# Swapping side chains on a minibinder for an archaeal PRC-barrel protein

The starting design is a 66-residue minibinder with four strands and a helix, set against an archaeal PRC-barrel domain-containing protein.

Target sequence, possibly one domain of the protein: MVKRLTNLTGIEIYTEDGCRVGELEDIVIDPENGKILGILIPKPSKKFLKRTNLDTESKIMLPYAAIKSIGDIVLVKNVVLGVKS

Starting binder: QNYVYVRNLIVVIRPDDGLEIEILRENGDVLATFRQVGDVQQSSLPTDPADRREFDAIVARARAAQ

The two are predicted to dock like this:
């Protein structure tokens, strides 16, 4: 199904094990090399930030390699951004 | 600043089996396609010199808006 970016903005993002990450704001590309770099999340959840050892209140970019699937929600792999143990 | 945010481009997006992003020229025709399935890049950038110049101009305008 063909979609515009505005149809994708606000889609919820969860890790495979059910931790809410945030919502999709935008997609980032490298136009010179034809690459999709990742997705922007304007306000990642505190729970996600804590478990990934990120110390920011700013938006983050999830690298495209972290994405497992995109459908009614975005699923991301558990292992991409280092996890507190 | 080497990145471009898709919100600054005219695009069509297909979230089927990964993401496919078509970059459009002003008249709605497809100028470039960005697609990545796993580790494999399947993107199609313009090869015609005039089309490549148009693509570069679209990119430069998008980058300036960031």
């Amino acid at each position: 199904m063909v979609k515009r970016l505005t149809n994708l903005t606000g889609i919820e993002i969860y890790t495979e094990d059910g931790c809410r990450v945030g919502e999709l704001e935008d997609i980032v590309i490298d136009p010179e090399n034809g690459k999709i770099l990742g997705i922007l999340i304007p306000k990642p959840s505190k729970k996600f930030l804590k478990r990934t050892n990120l110390d920011t209140e700013s938006k983050i970019m999830l690298p495209y390699a972290a994405i497992k699937s995109i459908g009614d929600i975005v699923l991301v792999k558990n292992v991409v951004l280092g996890v507190k143990s | 600043q080497n990145y471009v945010y898709v919100r600054n481009l005219i695009v069509v997006i297909r979230p089927d089996d990964g993401l496919e992003i078509e970059i459009l020229r002003e008249n709605g025709d497809v100028l470039a396609t960005f697609r990545q399935v796993g580790d494999v890049q399947q993107s199609s950038l313009p090869t015609d010199p005039a089309d490549r110049r148009e693509f570069d101009a679209i990119v430069a305008r998008a980058r300036a808006a960031q």

The binder's opening loop makes backbone hydrogen bonds to target Ile27 and Ile29, while binder Ile13 rests against target Leu5 and Leu8. Binder Phe34 sits between target Ile29 and Ile36, and the binder's helix meets target Pro31 and Glu32.

Every structure and binding outcome here is computed, with nothing measured in a lab. Each variant is compared with the parent sequence, meaning the best design so far.

## 1. What comes of changing tyrosine 3 to isoleucine, isoleucine 13 to tryptophan and arginine 14 to tyrosine?

The variant is predicted to bind more weakly. Binder Ile3 keeps target Val28 and adds Leu37, and binder Tyr14 stays against target Val2. The binder's Trp13 leaves target Leu5 and reaches Leu24, Ile27 and Ile70. Its ring may be too bulky here, though no swap is isolated.

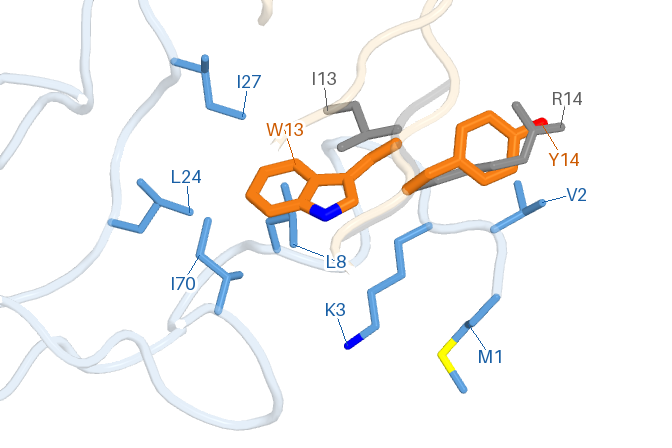
Isoleucine 13 to tryptophan and arginine 14 to tyrosine near target Val2, Leu8 and Ile27, with old side chains gray, new ones orange and target residues blue. Here and below, any dashes link polar atoms that lie close in one sampled model; the text follows the consensus of the predictions, so the two can differ.

## 2. How about valine 6 to isoleucine, arginine 35 to histidine and serine 43 to threonine?

Together they are predicted to be neutral. Binder Ile6 adds target Leu5 and Ile29, binder Thr43 preserves the hydrogen bond to target Gly34, and binder His35 remains peripheral. Binder Leu45 loses target Gly34, and the parent sequence stays.

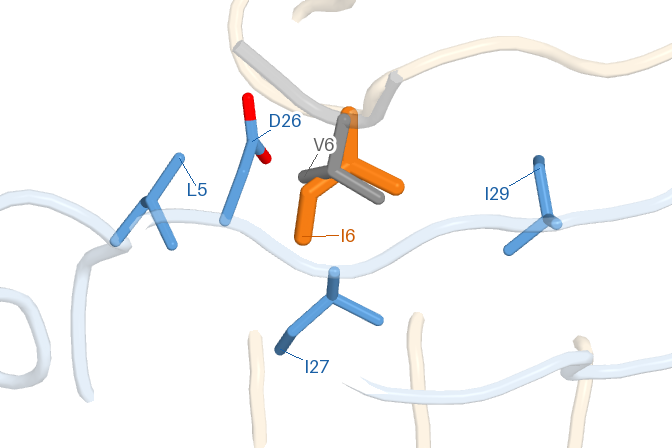
Valine 6 to isoleucine beside target Leu5, Ile27 and Ile29.

## 3. What follows from leucine 19 to glutamine, glutamine 41 to lysine and serine 43 to arginine?

Predicted affinity decreases. Binder Leu19 lies against target Tyr64 and Ile70, a nonpolar patch that glutamine probably suits less well and only skims. Binder Lys41 also loses target Lys35, perhaps through charge repulsion, and binder Arg43 shifts its hydrogen bond from target Gly34 to Asn33.

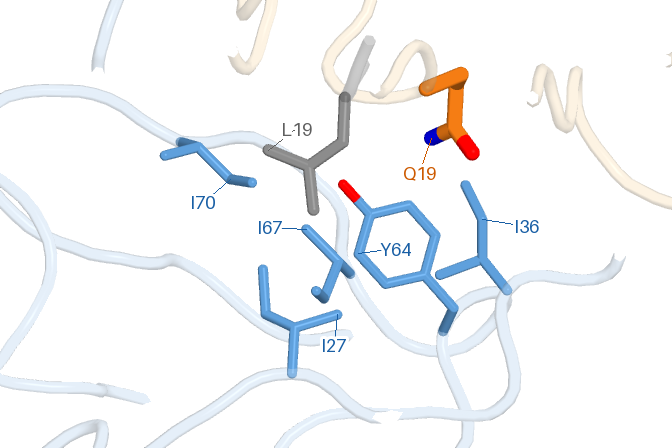
Leucine 19 to glutamine near target Ile36, Tyr64 and Ile70.

## 4. What does valine 59 to isoleucine do?

Predicted affinity holds steady. Either side chain touches target Pro31, while binder Phe55 loses that contact in the variant. The extra carbon brings no evident gain.

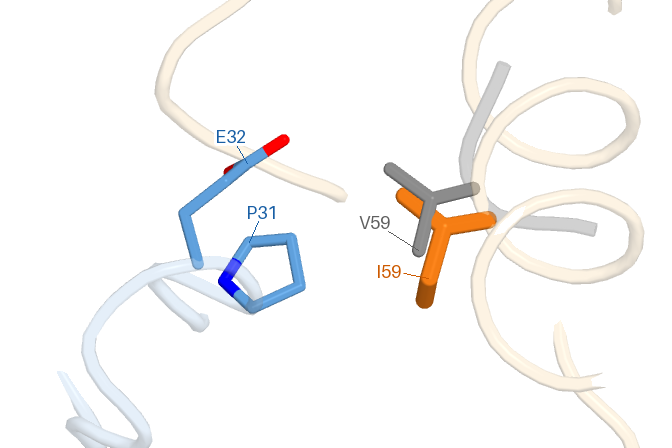
Valine 59 to isoleucine beside target Pro31 and Glu32.

## 5. How do valine 6 to leucine, glutamine 36 to alanine and phenylalanine 55 to tyrosine fare?

This variant is predicted to bind more tightly and becomes the parent sequence. Binder Leu6 keeps its backbone bonds and extends its packing from target Ile27 to Ile29. Binder Tyr55 gains a hydrogen bond to the backbone of target Pro31, presumably through its new hydroxyl, and binder Ala36 still meets target Tyr64.

The gains seem to outweigh binder Leu19's lost hydrogen bond to target Tyr64 and binder Ile21's lost contact with target Ile27, but the credit belongs to the swaps as a group.

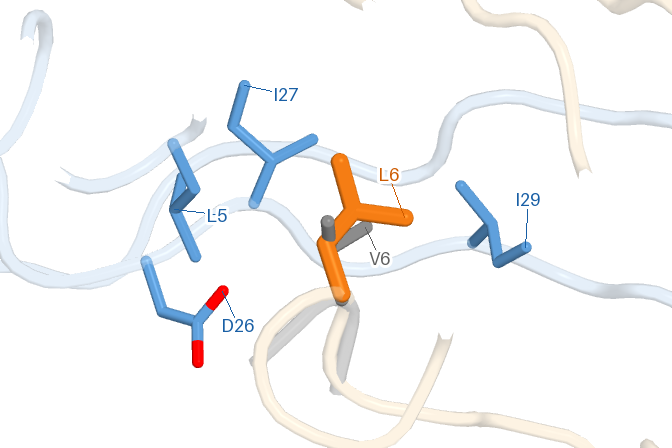
Valine 6 to leucine beside target Asp26, Ile27 and Ile29.

## 6. What happens with phenylalanine 34 to leucine?

The swap is predicted to be neutral. Leucine gives up target Pro31 but retains Ile29, Gly34, Lys35 and Ile36, suggesting that a sizable hydrophobic side chain can stand in for the ring.

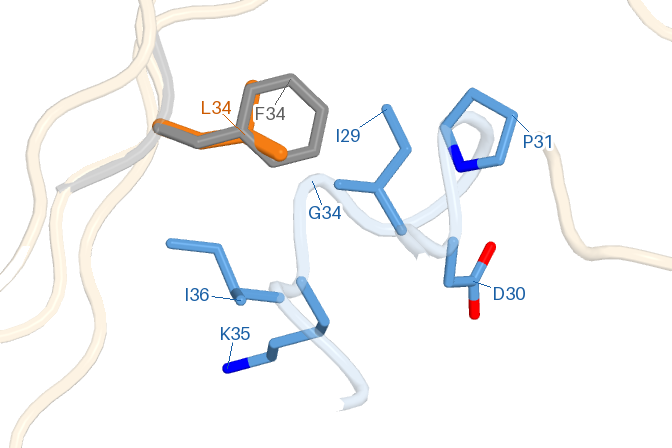
Phenylalanine 34 to leucine among target Ile29, Pro31 and Ile36.

## 7. What about isoleucine 13 to lysine, isoleucine 23 to methionine and valine 37 to alanine?

The set is computed to be unfavorable. Binder Lys13 loses the backbone bond to target Lys3 and the packing with Leu5 and Leu8, touching Val2 instead. Binder Leu6 and Arg7 also lose hydrogen bonds to target Asp26. The other swapped positions are marginal to the interface, so a charge at a hydrophobic site is the likeliest cause.

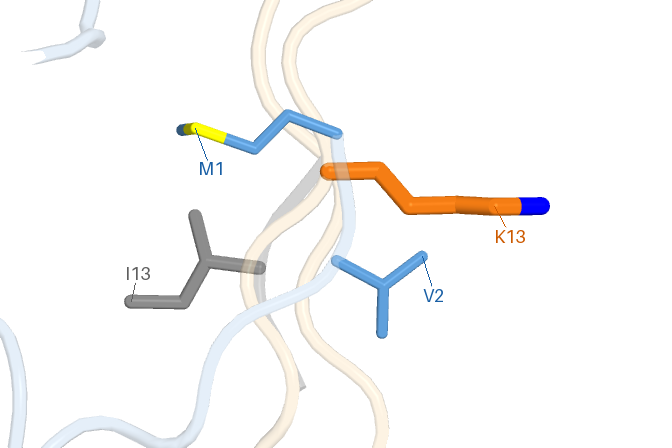
Isoleucine 13 to lysine near target Met1 and Val2, with the old binder overlaid on the new pose.

## 8. Where does glutamine 41 to phenylalanine lead?

Predicted binding is about the same. The ring keeps target Lys35 and Ile36 and reaches Tyr64, but cannot make glutamine's hydrogen bond to the target's Ile36 backbone. The trade may simply cancel out.

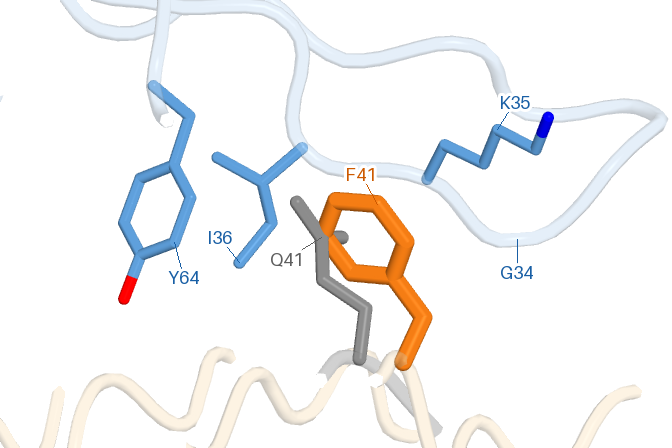
Glutamine 41 to phenylalanine near target Lys35, Ile36 and Tyr64.

## 9. What is the effect of phenylalanine 34 to threonine?

It is predicted to be strongly deleterious, and the binder can no longer be placed reliably on the target. Small, polar threonine probably cannot cover the surface that phenylalanine spans across target Ile29, Pro31 and Ile36.

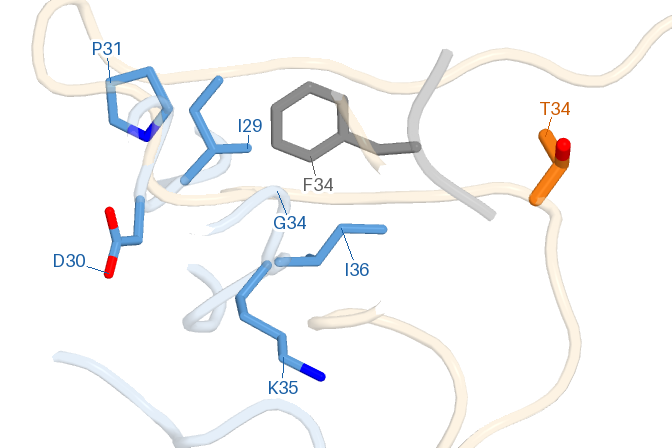
Phenylalanine 34 to threonine, overlaid on the parent's pose near target Ile29, Pro31 and Ile36.

## 10. How about leucine 6 to lysine, alanine 36 to glutamine and serine 43 to leucine?

Predicted affinity decreases sharply, leaving no trustworthy arrangement to inspect. The starting binder already accommodates Gln36, so suspicion falls on the others. Lysine would bring charge to target Ile27 and Ile29, and leucine cannot replace serine's hydrogen bond to target Gly34.

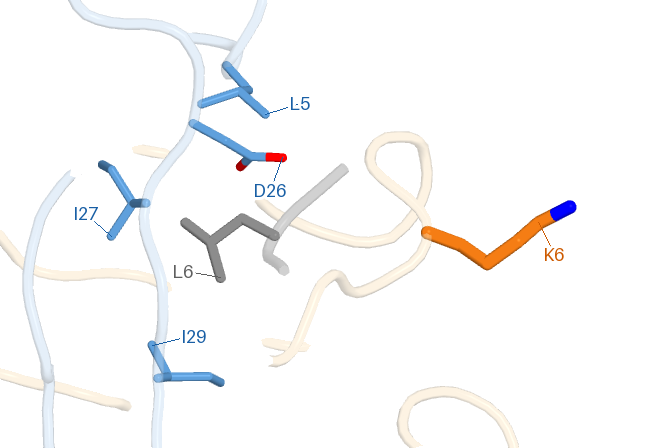
Leucine 6 to lysine, overlaid on the parent's pose near target Ile27 and Ile29.

## 11. What comes of isoleucine 13 to leucine, alanine 36 to arginine and glutamine 41 to tryptophan?

The combination is predicted to be neutral. Binder Leu13 preserves the contacts with target Lys3, Leu5 and Leu8. Binder Arg36 and Trp41 both meet target Tyr64, where there seems to be room for large side chains, though glutamine's hydrogen bond is gone.

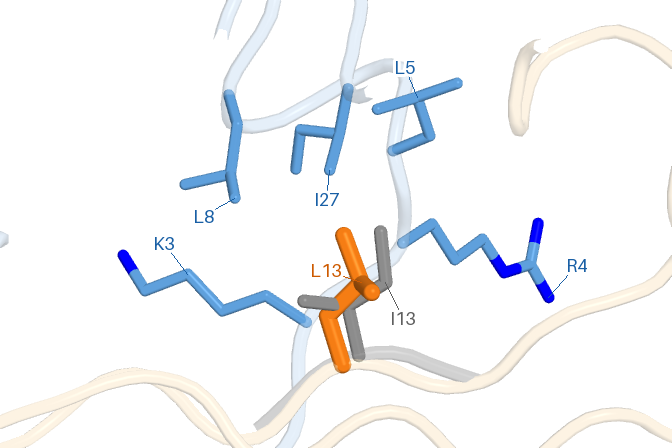
Isoleucine 13 to leucine beside target Lys3, Leu5 and Leu8.

## 12. What happens with isoleucine 13 to methionine, isoleucine 21 to leucine and glutamine 41 to phenylalanine?

The variant is predicted to bind far more weakly. Binder Met13 shifts from target Leu5 toward Ile27 and Ile70, binder Pro15 loses target Lys3, and binder Leu21 keeps target Ile36. The phenylalanine swap is neutral alone, which points to the others or the combination, but the contacts do not explain so large a drop.

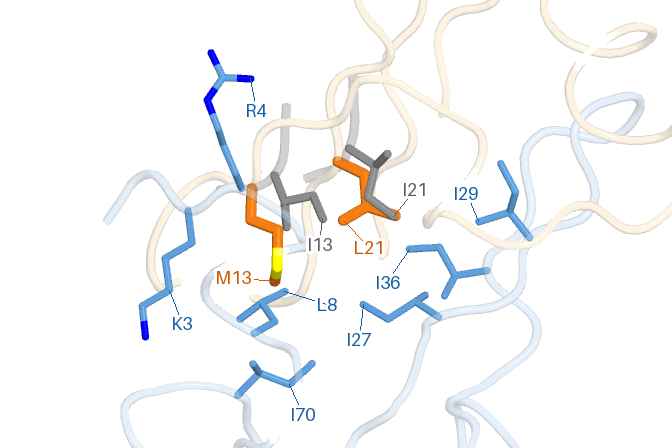
Isoleucine 13 to methionine and isoleucine 21 to leucine near target Leu8, Ile27, Ile36 and Ile70.

## 13. How does valine 59 to glutamine fare?

Computed affinity hardly moves. Glutamine still leans on target Pro31, so this helix position appears to tolerate a polar side chain.

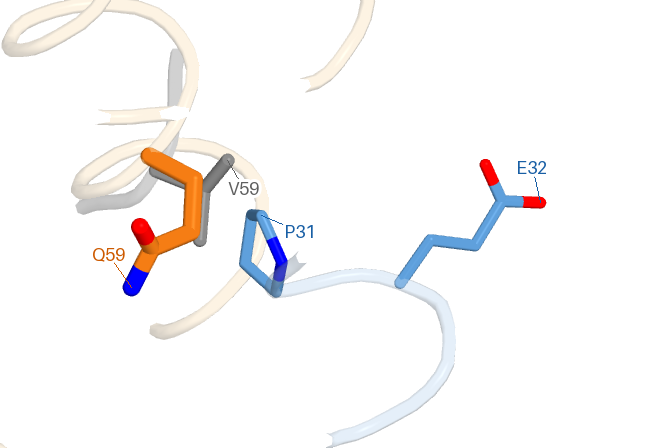
Valine 59 to glutamine beside target Pro31 and Glu32.

## 14. What follows from isoleucine 13 to aspartate, leucine 19 to phenylalanine and phenylalanine 34 to glutamine?

These swaps are computed to be highly unfavorable. Binder Asp13 loses target Leu5, Leu8 and the backbone bond to Lys3, while binder Gln34 retains only target Gly34. Binder Phe19 adds target Ile27 and Ile39, which apparently cannot make up for turning two hydrophobic anchors polar.

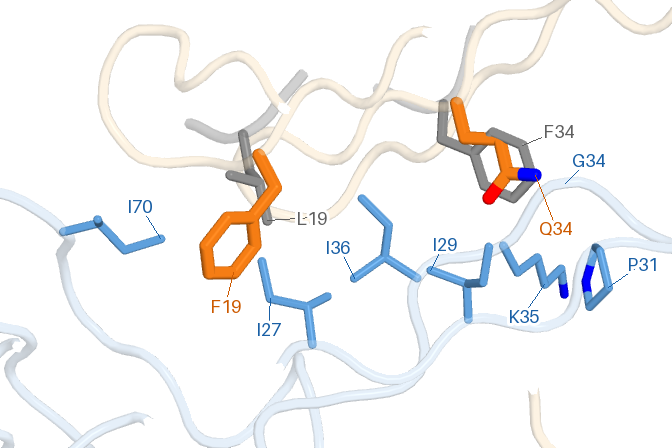
Leucine 19 to phenylalanine and phenylalanine 34 to glutamine near target Ile27, Gly34, Ile36 and Ile70.

## 15. What does tyrosine 3 to tryptophan do?

The change is predicted to be neutral, with either ring resting on target Val28. Binder Asn2 gains a hydrogen bond to target Asp30, while binder Leu19 slips off target Tyr64.

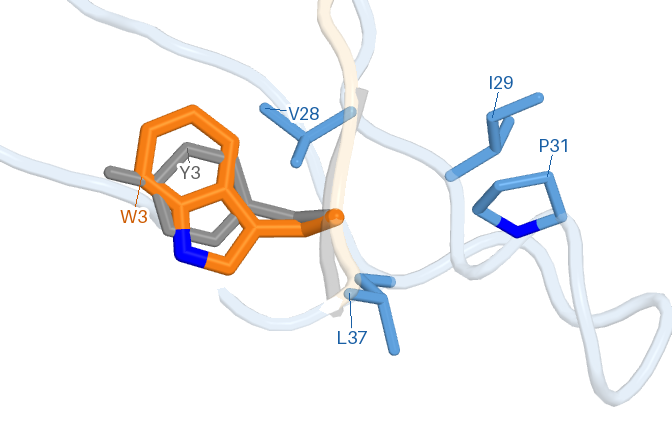
Tyrosine 3 to tryptophan near target Val28 and Leu37.

## 16. What about asparagine 2 to arginine, leucine 9 to tyrosine and arginine 14 to methionine?

Predicted affinity decreases. Binder Arg2 gains a salt bridge to target Glu32, but binder Met14 loses target Val2 and binder Tyr9 finds no lasting partner. Binder Arg7 also loses its salt bridge to target Glu25 and its backbone bond to Asp26, suggesting an unsettled opening loop.

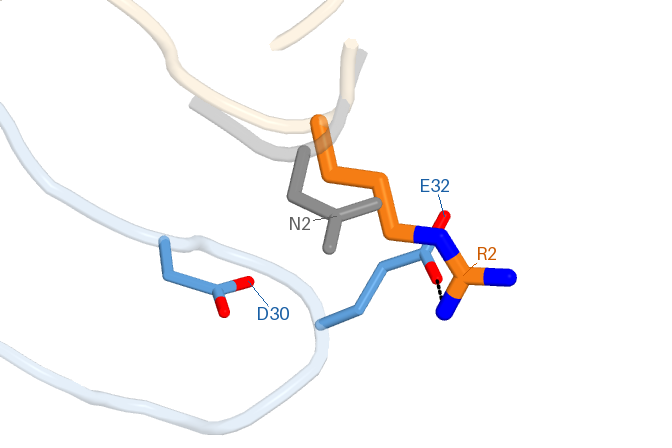
Asparagine 2 to arginine near target Asp30 and Glu32.

## 17. What is the effect of proline 15 to valine?

The swap is predicted to be beneficial, and this variant becomes the parent sequence. Binder Val15 keeps target Ile70 and exchanges packing against Lys3 for a backbone hydrogen bond with target Met1. Valine has the backbone NH that proline lacks, which plausibly lets the two strands pair further.

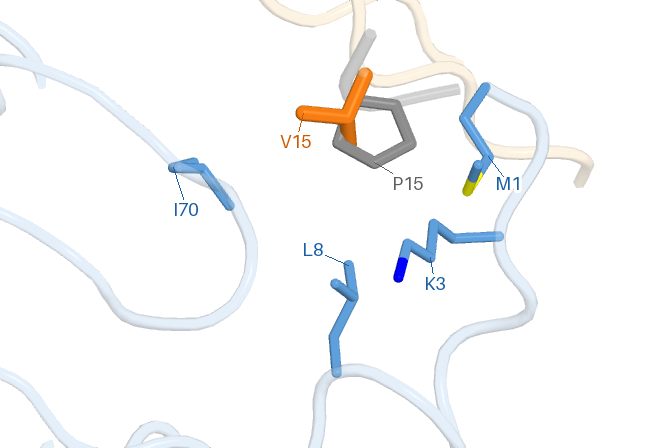
Proline 15 to valine beside target Met1, Lys3 and Ile70.

## 18. Where do arginine 7 to histidine, isoleucine 23 to alanine and serine 43 to methionine lead?

Together they are predicted to be deleterious. Binder His7 hydrogen bonds to target Asp26 but forfeits the salt bridges to Glu25 and Asp26. Binder Met43 loses the hydrogen bond to target Gly34, and binder Ala23 falls out of reach of the target. Either polar loss could contribute.

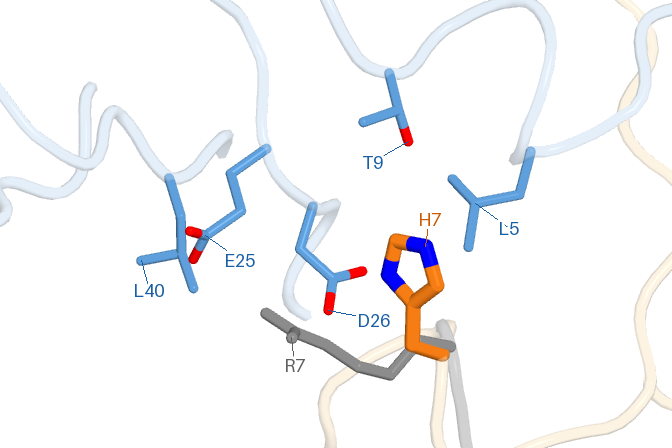
Arginine 7 to histidine near target Leu5, Glu25 and Asp26.

## 19. How do tyrosine 3 to proline, isoleucine 21 to valine and valine 59 to isoleucine fare?

Predicted affinity is essentially unchanged, so the parent sequence stays. Binder Pro3 still meets target Val28, and binder Ile59 still meets target Pro31. Binder Val21 draws back from target Ile36 and binder Ser43 loses its hydrogen bond, perhaps offset by binder Leu19 reaching target Ile27.

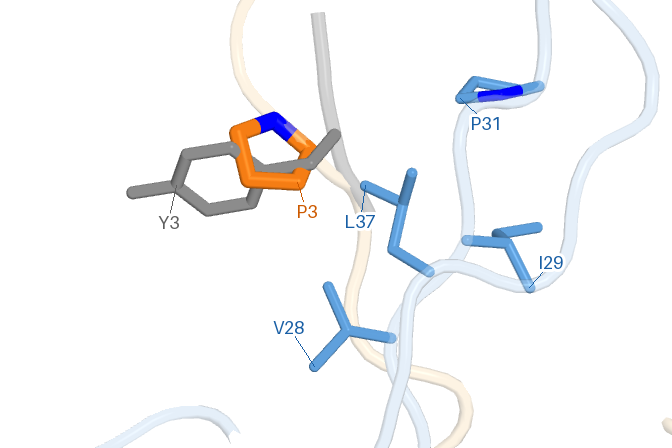
Tyrosine 3 to proline near target Val28 and Pro31.

## What this target wants from a binder

The best design overall is variant 17: QNYVYLRNLIVVIRVDDGLEIEILRENGDVLATFRAVGDVQQSSLPTDPADRREYDAIVARARAAQ

It carries valine 6 to leucine, proline 15 to valine, glutamine 36 to alanine and phenylalanine 55 to tyrosine. It is predicted to bind far more tightly than the start, with a confidently modelled interface.

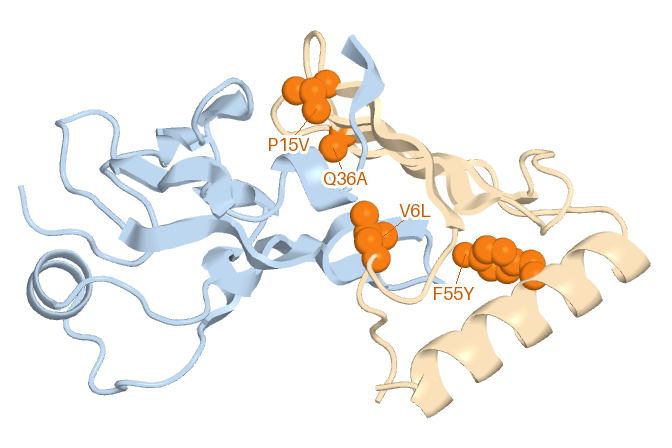
The final complex, with the target pale blue, the binder pale orange and side chains that differ from the start as orange spheres.

The predictions favor a binder that pairs its backbone with the target's strands. Binder Val4 and Leu6 bond to target Ile29 and Ile27, and binder Ile13 and Val15 to target Lys3 and Met1. Valine in place of proline at position 15 is the only gain traced to a single swap.

They also favor well-fitted hydrophobic side chains. The clearest case is binder position 34, where phenylalanine or leucine covers target Ile29 and Ile36 and threonine is very costly. Combined swaps suggest leucine or a similar residue at binder position 6, isoleucine or leucine at 13, and keeping Leu19. Variants with charged or polar residues at these sites all fare worse, as do those with tryptophan or methionine at 13.

Around that core, and again on combined evidence, the predictions favor binder Arg7 facing target Glu25 and Asp26, binder Tyr55 at target Pro31, and a small serine or threonine at binder position 43 over anything long. Binder positions 3, 36, 41 and 59 accept varied side chains, and extra contacts there bring no clear predicted gain.